Mutations in a nanobody designed against a GIY-YIG domain-containing protein

The target was a GIY-YIG domain-containing protein, or one domain of it: MKGTYVILLECLKNCKLSIGSLGEVSFKKGYYAYVGSAMNNLEKRLKRHLLKDKKVFWHIDYLTTSGNFIIRRIFIKISNRKEEDKVAGILEKEFSYIIRFGSSDSKNRSHLFIIKKVDNLIKILKNLGFMELDMKSFAAAEE

The starting nanobody, numbered sequentially rather than by an antibody scheme, was: QVQLVESGGGLVQPGRSLRLSCAASGYISSDELMAWYRQAPGKQRELVASIFSLGFAAYADSVKGRFTISRDNGKNTVYLQMNSLKPEDTAVYYCNVGNKKYWGQGTQVTVSS

The two are predicted to dock like this:
Amino acid sequence: MKGTYVILLECLKNCKLSIGSLGEVSFKKGYYAYVGSAMNNLEKRLKRHLLKDKKVFWHIDYLTTSGNFIIRRIFIKISNRKEEDKVAGILEKEFSYIIRFGSSDSKNRSHLFIIKKVDNLIKILKNLGFMELDMKSFAAAEE
Amino acid sequence: QVQLVESGGGLVQPGRSLRLSCAASGYISSDELMAWYRQAPGKQRELVASIFSLGFAAYADSVKGRFTISRDNGKNTVYLQMNSLKPEDTAVYYCNVGNKKYWGQGTQVTVSS
């Protein structure tokens, strides 16, 4: 399955993290939305993001392995087309962002957004055709 | 050729439960998305629930917390447990495999006092 995804993360405490080539980035307690895509295996990609012990490869891996970010919700859109940049461009108009995060291969300014009102994010994603995954079903399938 | 056979529909009172099953015959890839859709009279067919090969699921807002999708990959079967049924759940329910590729004949679910 191919698709685009948005991961809602919670930063538990104010922190500073070294994010590869971005250097040191400050994060405030609160919510962040990461936009990505999987053009090979969406399900395996999402399972990898949920792992807390993994070799760091993407910018988001610095967050998910830090112990200070929790993945709270996942939204997906199944599509053979890579829509990551389109979605990031829409969110850029509505939310503040961490500049150059996850966007080295993109014309967008960022793929990581600061979310003050989660309901606003959900409205936008539903209008774009995203569905929310049941996080309980994912944990149950980890057998 | 793949055939989908749904079962478990019927007439029930509000607040009761039904369990739908759909068995696939023929060869289907283990990576296939399985889903339940429904269509009420005069409305468009809508997604109720999806389940992926590795087991994560998505639900329509109208059924979250009441319906549970599950699958048995060894039997190529998908289930829909429907609890706390409401009159608004009245529809023909369709089994789907392969993201709109294969469809069952549908099974009627009617919730009425």

All structures and binding outcomes described here were computed predictions, and none was measured.

The first step combined D31V+L33A+L54Y+Y59L in the binder. D31 and L33 had grazed target M1, and L33 also target I78. L54 had packed against target E43 and K47, hydrogen-bonding to E43 through its backbone, while Y59 had rested on target D134. The set was predicted to weaken binding greatly. No reliable complex emerged, so no single mutation could be blamed, and the starting design remained the baseline.

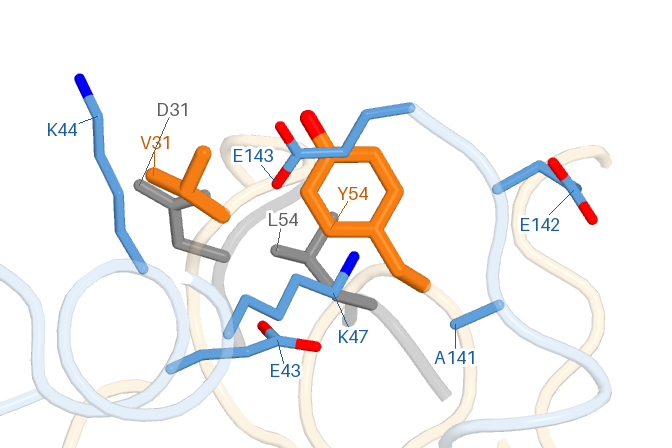
L54Y and D31V near target E43, K44 and K47, with old side chains in gray, new ones in orange and target residues in blue. Dashes in these pictures mark polar contacts in a single prediction; a bond that most other predictions lack is treated as absent in the text.

Step 2 made A57T in CDR2, where the alanine backbone had hydrogen-bonded to target S137 and to the backbone of target D134. When threonine was put into the binder, predicted affinity rose, and A57T entered the baseline. Those bonds persisted, and binder F56 gained contact with target L50. Threonine is branched close to the backbone and favors an extended chain, so it may have steadied this segment.

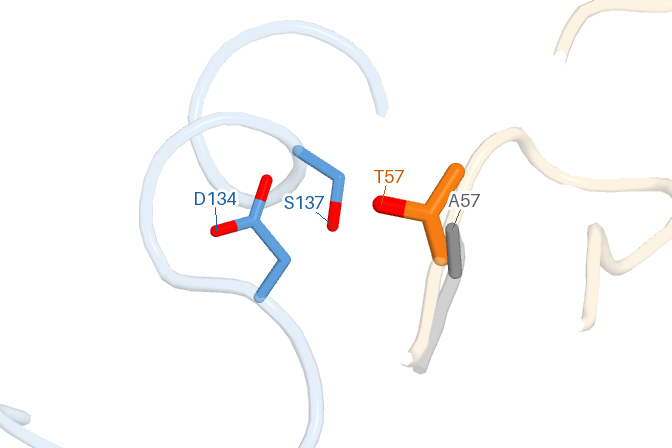
A57T with target D134 and S137.

Step 3 paired L33Y+S53E. L33 had only brushed target M1 and I78, whereas S53 had hydrogen-bonded to target E43 through both side chain and backbone. For this variant, modelled binding deteriorated, and the baseline stood. Y33 packed against M1 and I78, but E53 brought a negative charge close to E43, and binder F56 and A58 lost some hydrophobic contact. Repulsion between the glutamates was a plausible cause, although neither mutation was tested alone.

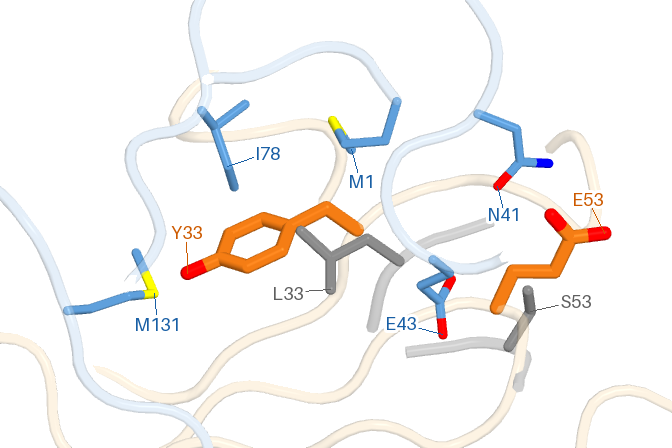
S53E and L33Y with target M1, E43 and I78.

Step 4 introduced D31I+L33Y+F56L+N99Y. D31 had no lasting contact, L33 and N99 lay at the margin of target I78, and F56 had packed against target E43, L46, L50, L133, F138 and A141. The change was predicted to help binding, and all four mutations were carried forward.

Y33 covered target M1 and I78, Y99 packed on I78, and binder E32 hydrogen-bonded to the M1 backbone. The smaller L56 touched target E43, K47 and F138, and its backbone and that of binder G55 bonded to E43, while I31 stayed off the target. Better burial of I78 and a closer backbone fit around E43 could both have contributed.

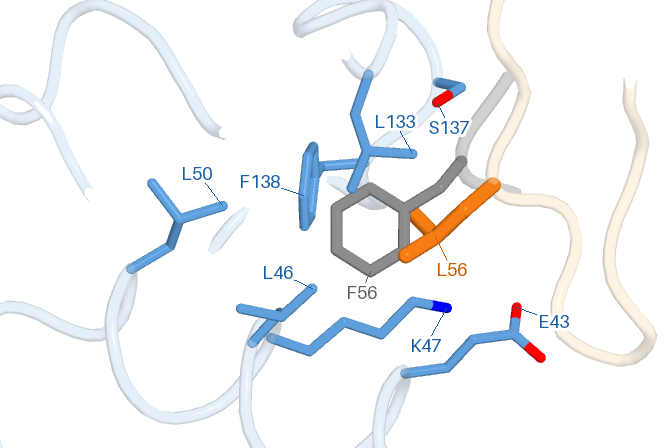
F56L with target E43, L46, K47, L50, L133 and F138.

Step 5 combined S50P+F52T+S53Y+Y99S. S50 had skimmed target M131, F52 had packed on target E43, I76 and I78, S53 had bonded to E43, and Y99 had covered I78. These mutations were predicted to weaken binding sharply and were dropped. P50 reached I78 and M131, and T52 hydrogen-bonded to E43, but T52 left the isoleucines, S99 hardly reached I78, and Y53 made no stable contact. Removing aromatic rings from this hydrophobic patch probably outweighed the gains.

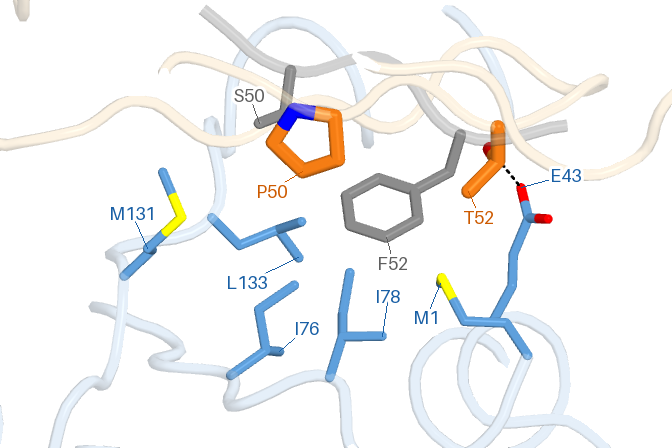
F52T and S50P with target E43, I76, I78 and M131.

Step 6 made K100L at a CDR3 position with no persistent target contact. With leucine in the binder, predicted affinity held about level, and the baseline kept lysine. L100 also stayed clear of the target, which probably explained why removing the charge mattered so little.

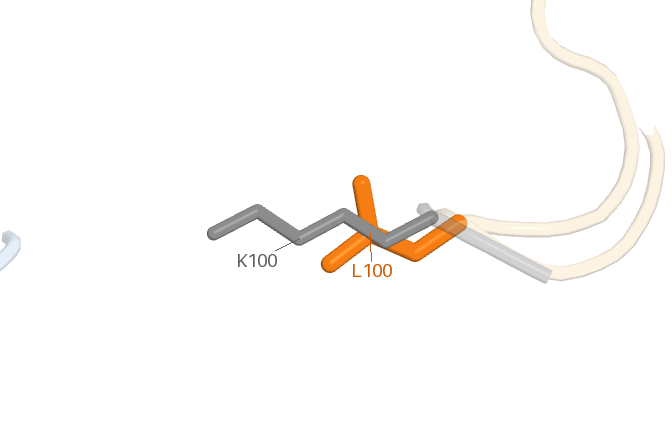
K100L, with no target residue close enough to be drawn.

Step 7 tested L54F. The leucine had packed on target E43, and its backbone had bonded to target E43 and K47. For the L54F variant, computed binding deteriorated, so leucine was retained. F54 still engaged E43, but the K47 bond disappeared, as did the backbone bond from binder S53 to E43. The larger, rigid ring may have shifted the loop against the target helix bearing these residues.

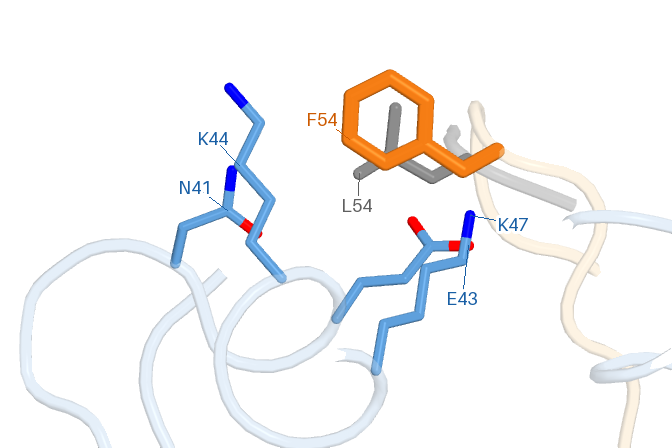
L54F with target E43, K44 and K47.

Step 8 made F52Y, adding a hydroxyl to the ring that packed against target E43, I76 and I78. The change was predicted to hurt binding severely and was not kept. Y52 preserved that packing and also touched target M1, so the contacts did not explain the loss. One possibility was that the hydroxyl lost its surrounding water without finding a hydrogen-bond partner.

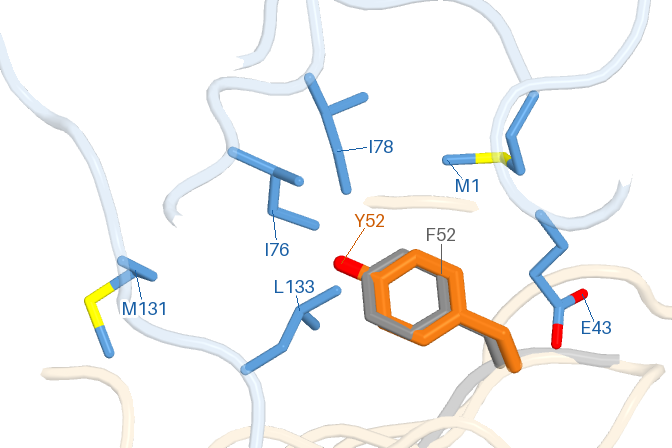
F52Y with target M1, E43, I76 and I78.

Step 9 introduced A58P where the alanine sat against target M131 and L133. A58P was predicted to weaken binding greatly, leaving the baseline unchanged. Proline added contact with target I76, and binder Y59 gained a backbone bond to target E132. However, the backbone bonds from binder T57 to target S137 and from binder S53 to target E43 were lost. Proline's constrained backbone probably distorted the neighboring stretch of CDR2.

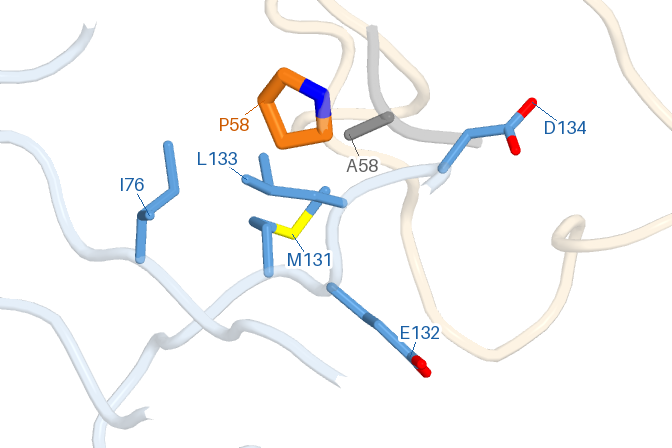
A58P with target I76, M131, E132 and L133.

Step 10 paired L56N+T57N. L56 had packed on target E43, K47 and F138, while T57 had lain against target S137 and made backbone bonds to it and to D134. When the asparagines were put into the binder, predicted affinity fell steeply, and they were discarded. No dependable pose was found. A polar amide at 56 may have been a poor partner for F138, but its effect could not be separated from that of T57N.

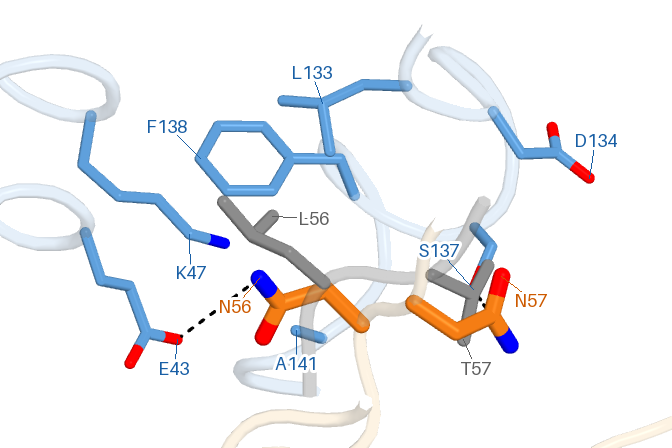
L56N and T57N with target E43, K47, D134, S137 and F138.

Step 11 combined I28T+S53K+T57A+K100Q. I28 and K100 lay off the interface, S53 bonded to target E43, and T57 engaged target D134 and S137. For this variant, modelled binding persisted essentially unchanged, and the baseline stayed. T28 and Q100 made no stable contact, and K53 only grazed E43 despite its opposite charge. A57 kept the backbone bonds but not the packing on S137. The earlier advantage of threonine was thus either dependent on context or offset here.

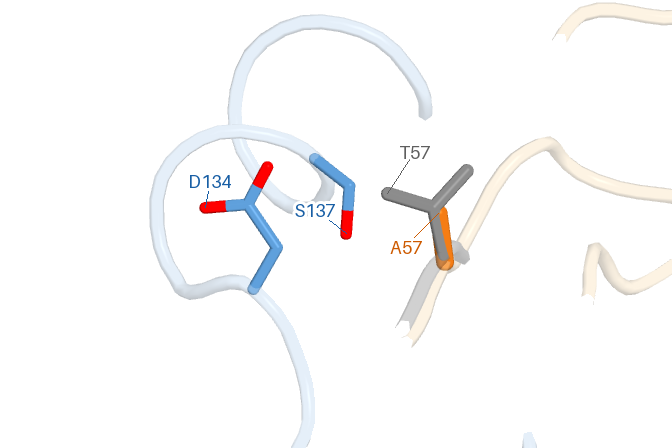
T57A with target D134 and S137.

Step 12 paired T57A+Y99G, altering the residues that packed on target S137 and I78, respectively. The change was predicted to hurt binding badly and was rejected. A57 again kept its backbone bonds, whereas G99 left I78 and only brushed target M1, and binder L54 lost its bond to target K47. Because T57A had been tolerated in the preceding combination, loss of the tyrosine ring was the likelier cause.

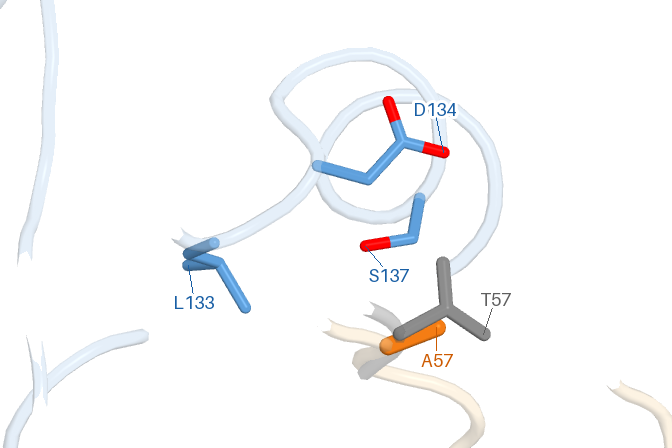
T57A with target L133, D134 and S137.

Step 13 introduced S29G+S53L. S29 had no regular target contact, and S53 had bonded to target E43 through side chain and backbone. The pair was predicted to improve binding and became part of the baseline. G29 remained off the target, and L53 kept only the backbone bond. The serine hydroxyl therefore appeared dispensable, but the contacts did not account for the gain, and either mutation could have produced it.

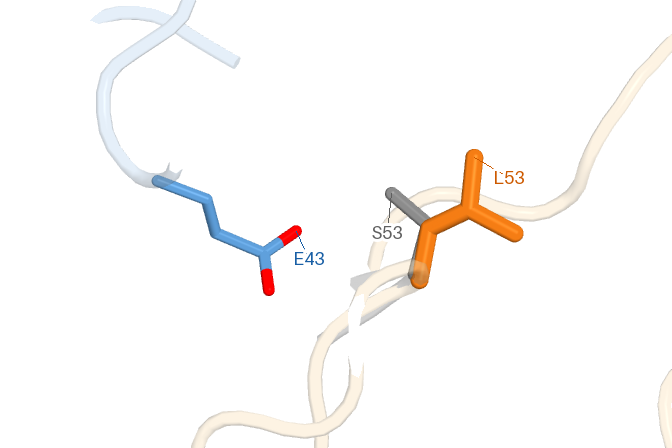
S53L with target E43.

Step 14 made Y99D at the CDR3 tyrosine covering target I78. With aspartate in the binder, predicted affinity fell, so tyrosine stayed. D99 still touched I78, while binder L54 lost its backbone bond to target K47. A short, charged side chain was probably a poorer cover for isoleucine than an aromatic ring, consistent with the variants carrying serine or glycine here.

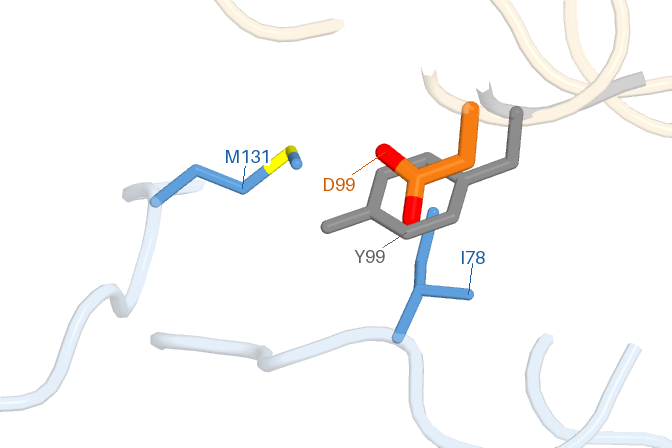
Y99D with target I78 and M131.

Step 15 combined Y33W+S50R+L53T+L56S. Y33 had packed on target M1 and I78, S50 had lightly touched target M131, the L53 backbone had bonded to target E43, and L56 had packed on E43 and target F138. For this variant, computed binding deteriorated drastically, and the baseline was kept. No credible pose was obtained. A bulky charge beside M131 and the loss of hydrophobic surface at 56 were both possible causes.

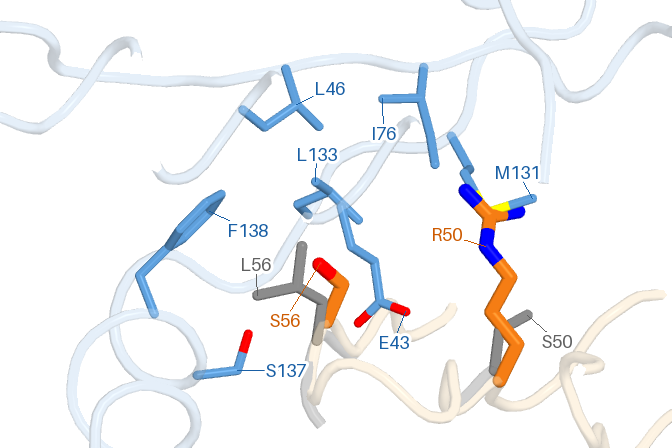
L56S and S50R laid onto the baseline pose, with target E43, M131, L133 and F138.

Step 16 introduced F52R+L53H+L54Y+L56K. F52 had packed on target M1, E43, I76 and I78, and the three leucines had made backbone bonds to E43, with L54 also touching target K44 and L56 target F138. The change was predicted to hurt binding greatly and was not adopted. The complex could not be modelled reliably. Positive charges might have seemed suited to E43, but they replaced side chains that also faced hydrophobic surface, which probably counted against them.

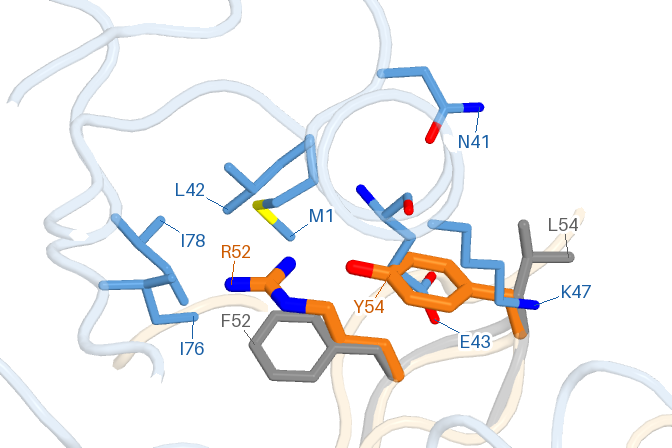
F52R and L54Y laid onto the baseline pose, with target M1, E43, K47, I76 and I78.

Step 17 tested L54P. The leucine had packed on target E43 and K44 and made backbone bonds to target E43 and K47. L54P was predicted to weaken binding drastically, and the baseline stood. No trustworthy pose resulted. Proline lacks an amide hydrogen and restricts the backbone, so it probably disrupted the hydrogen bonding of this loop.

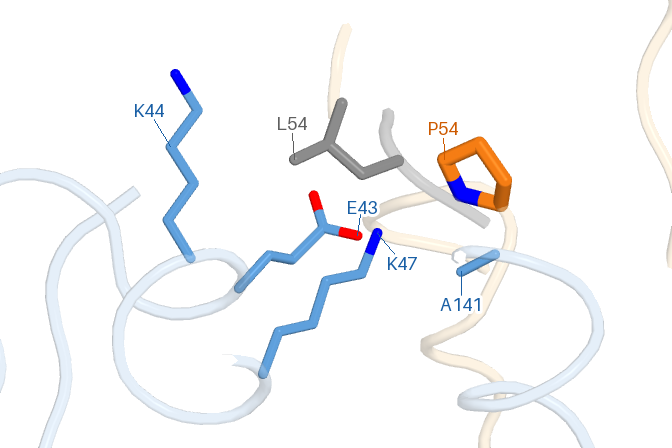
L54P laid onto the baseline pose, with target E43, K44 and K47.

Step 18 paired L53Y+G55Y at positions whose backbones both bonded to target E43. When the tyrosines were put into the binder, predicted affinity fell sharply, and they were not retained. Again, no convincing complex formed. Glycine permits turn geometries that other residues strain to adopt, so G55Y may have deformed the loop, though L53Y could also have contributed.

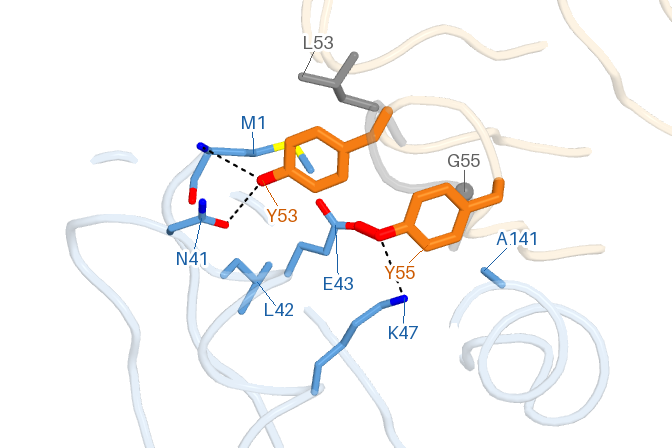
G55Y and L53Y with target N41, L42, E43 and K47.

The best design overall came from step 13 and carried S29G+D31I+L33Y+S53L+F56L+A57T+N99Y. Its interface was modelled with confidence, and its predicted binding was far better than that of the starting design. Its sequence was: QVQLVESGGGLVQPGRSLRLSCAASGYIGSIEYMAWYRQAPGKQRELVASIFLLGLTAYADSVKGRFTISRDNGKNTVYLQMNSLKPEDTAVYYCNVGYKKYWGQGTQVTVSS

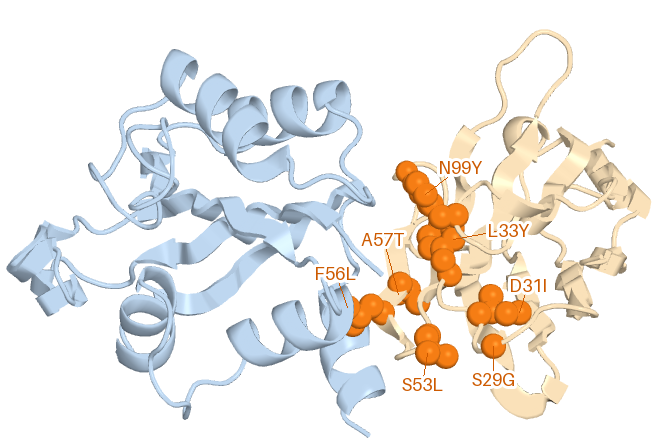
The final complex, with the target in pale blue, the binder in pale orange and side chains that differ from the start as orange spheres.

The predictions favored a binder whose CDR2 backbone, at positions 53 to 56, hydrogen-bonded to target E43, with leucine at 54, glycine at 55 and a hydrophobic residue at 56 against target F138. The following stretch needed backbone bonds from position 57 to target D134 and S137, with threonine favored and alanine tolerated, and alanine at 58 suited target M131 and L133. The hydrophobic patch of target M1, I76 and I78 favored aromatic cover from binder F52, Y33 and Y99. Salt bridges from binder D61 to target K126 and from binder K64 to target E132 were present at both start and finish but were never tested.

The clearest changes to avoid, each modelled alone, were tyrosine at 52, phenylalanine or proline at 54, proline at 58 and aspartate at 99. Evidence from combinations also argued against glutamate at 53, polar or charged residues at 52 and 56, and very small residues at 99. Overall, the predictions favored preserving the CDR2 backbone bonds while covering the target's hydrophobic surface with well-fitting nonpolar and aromatic side chains.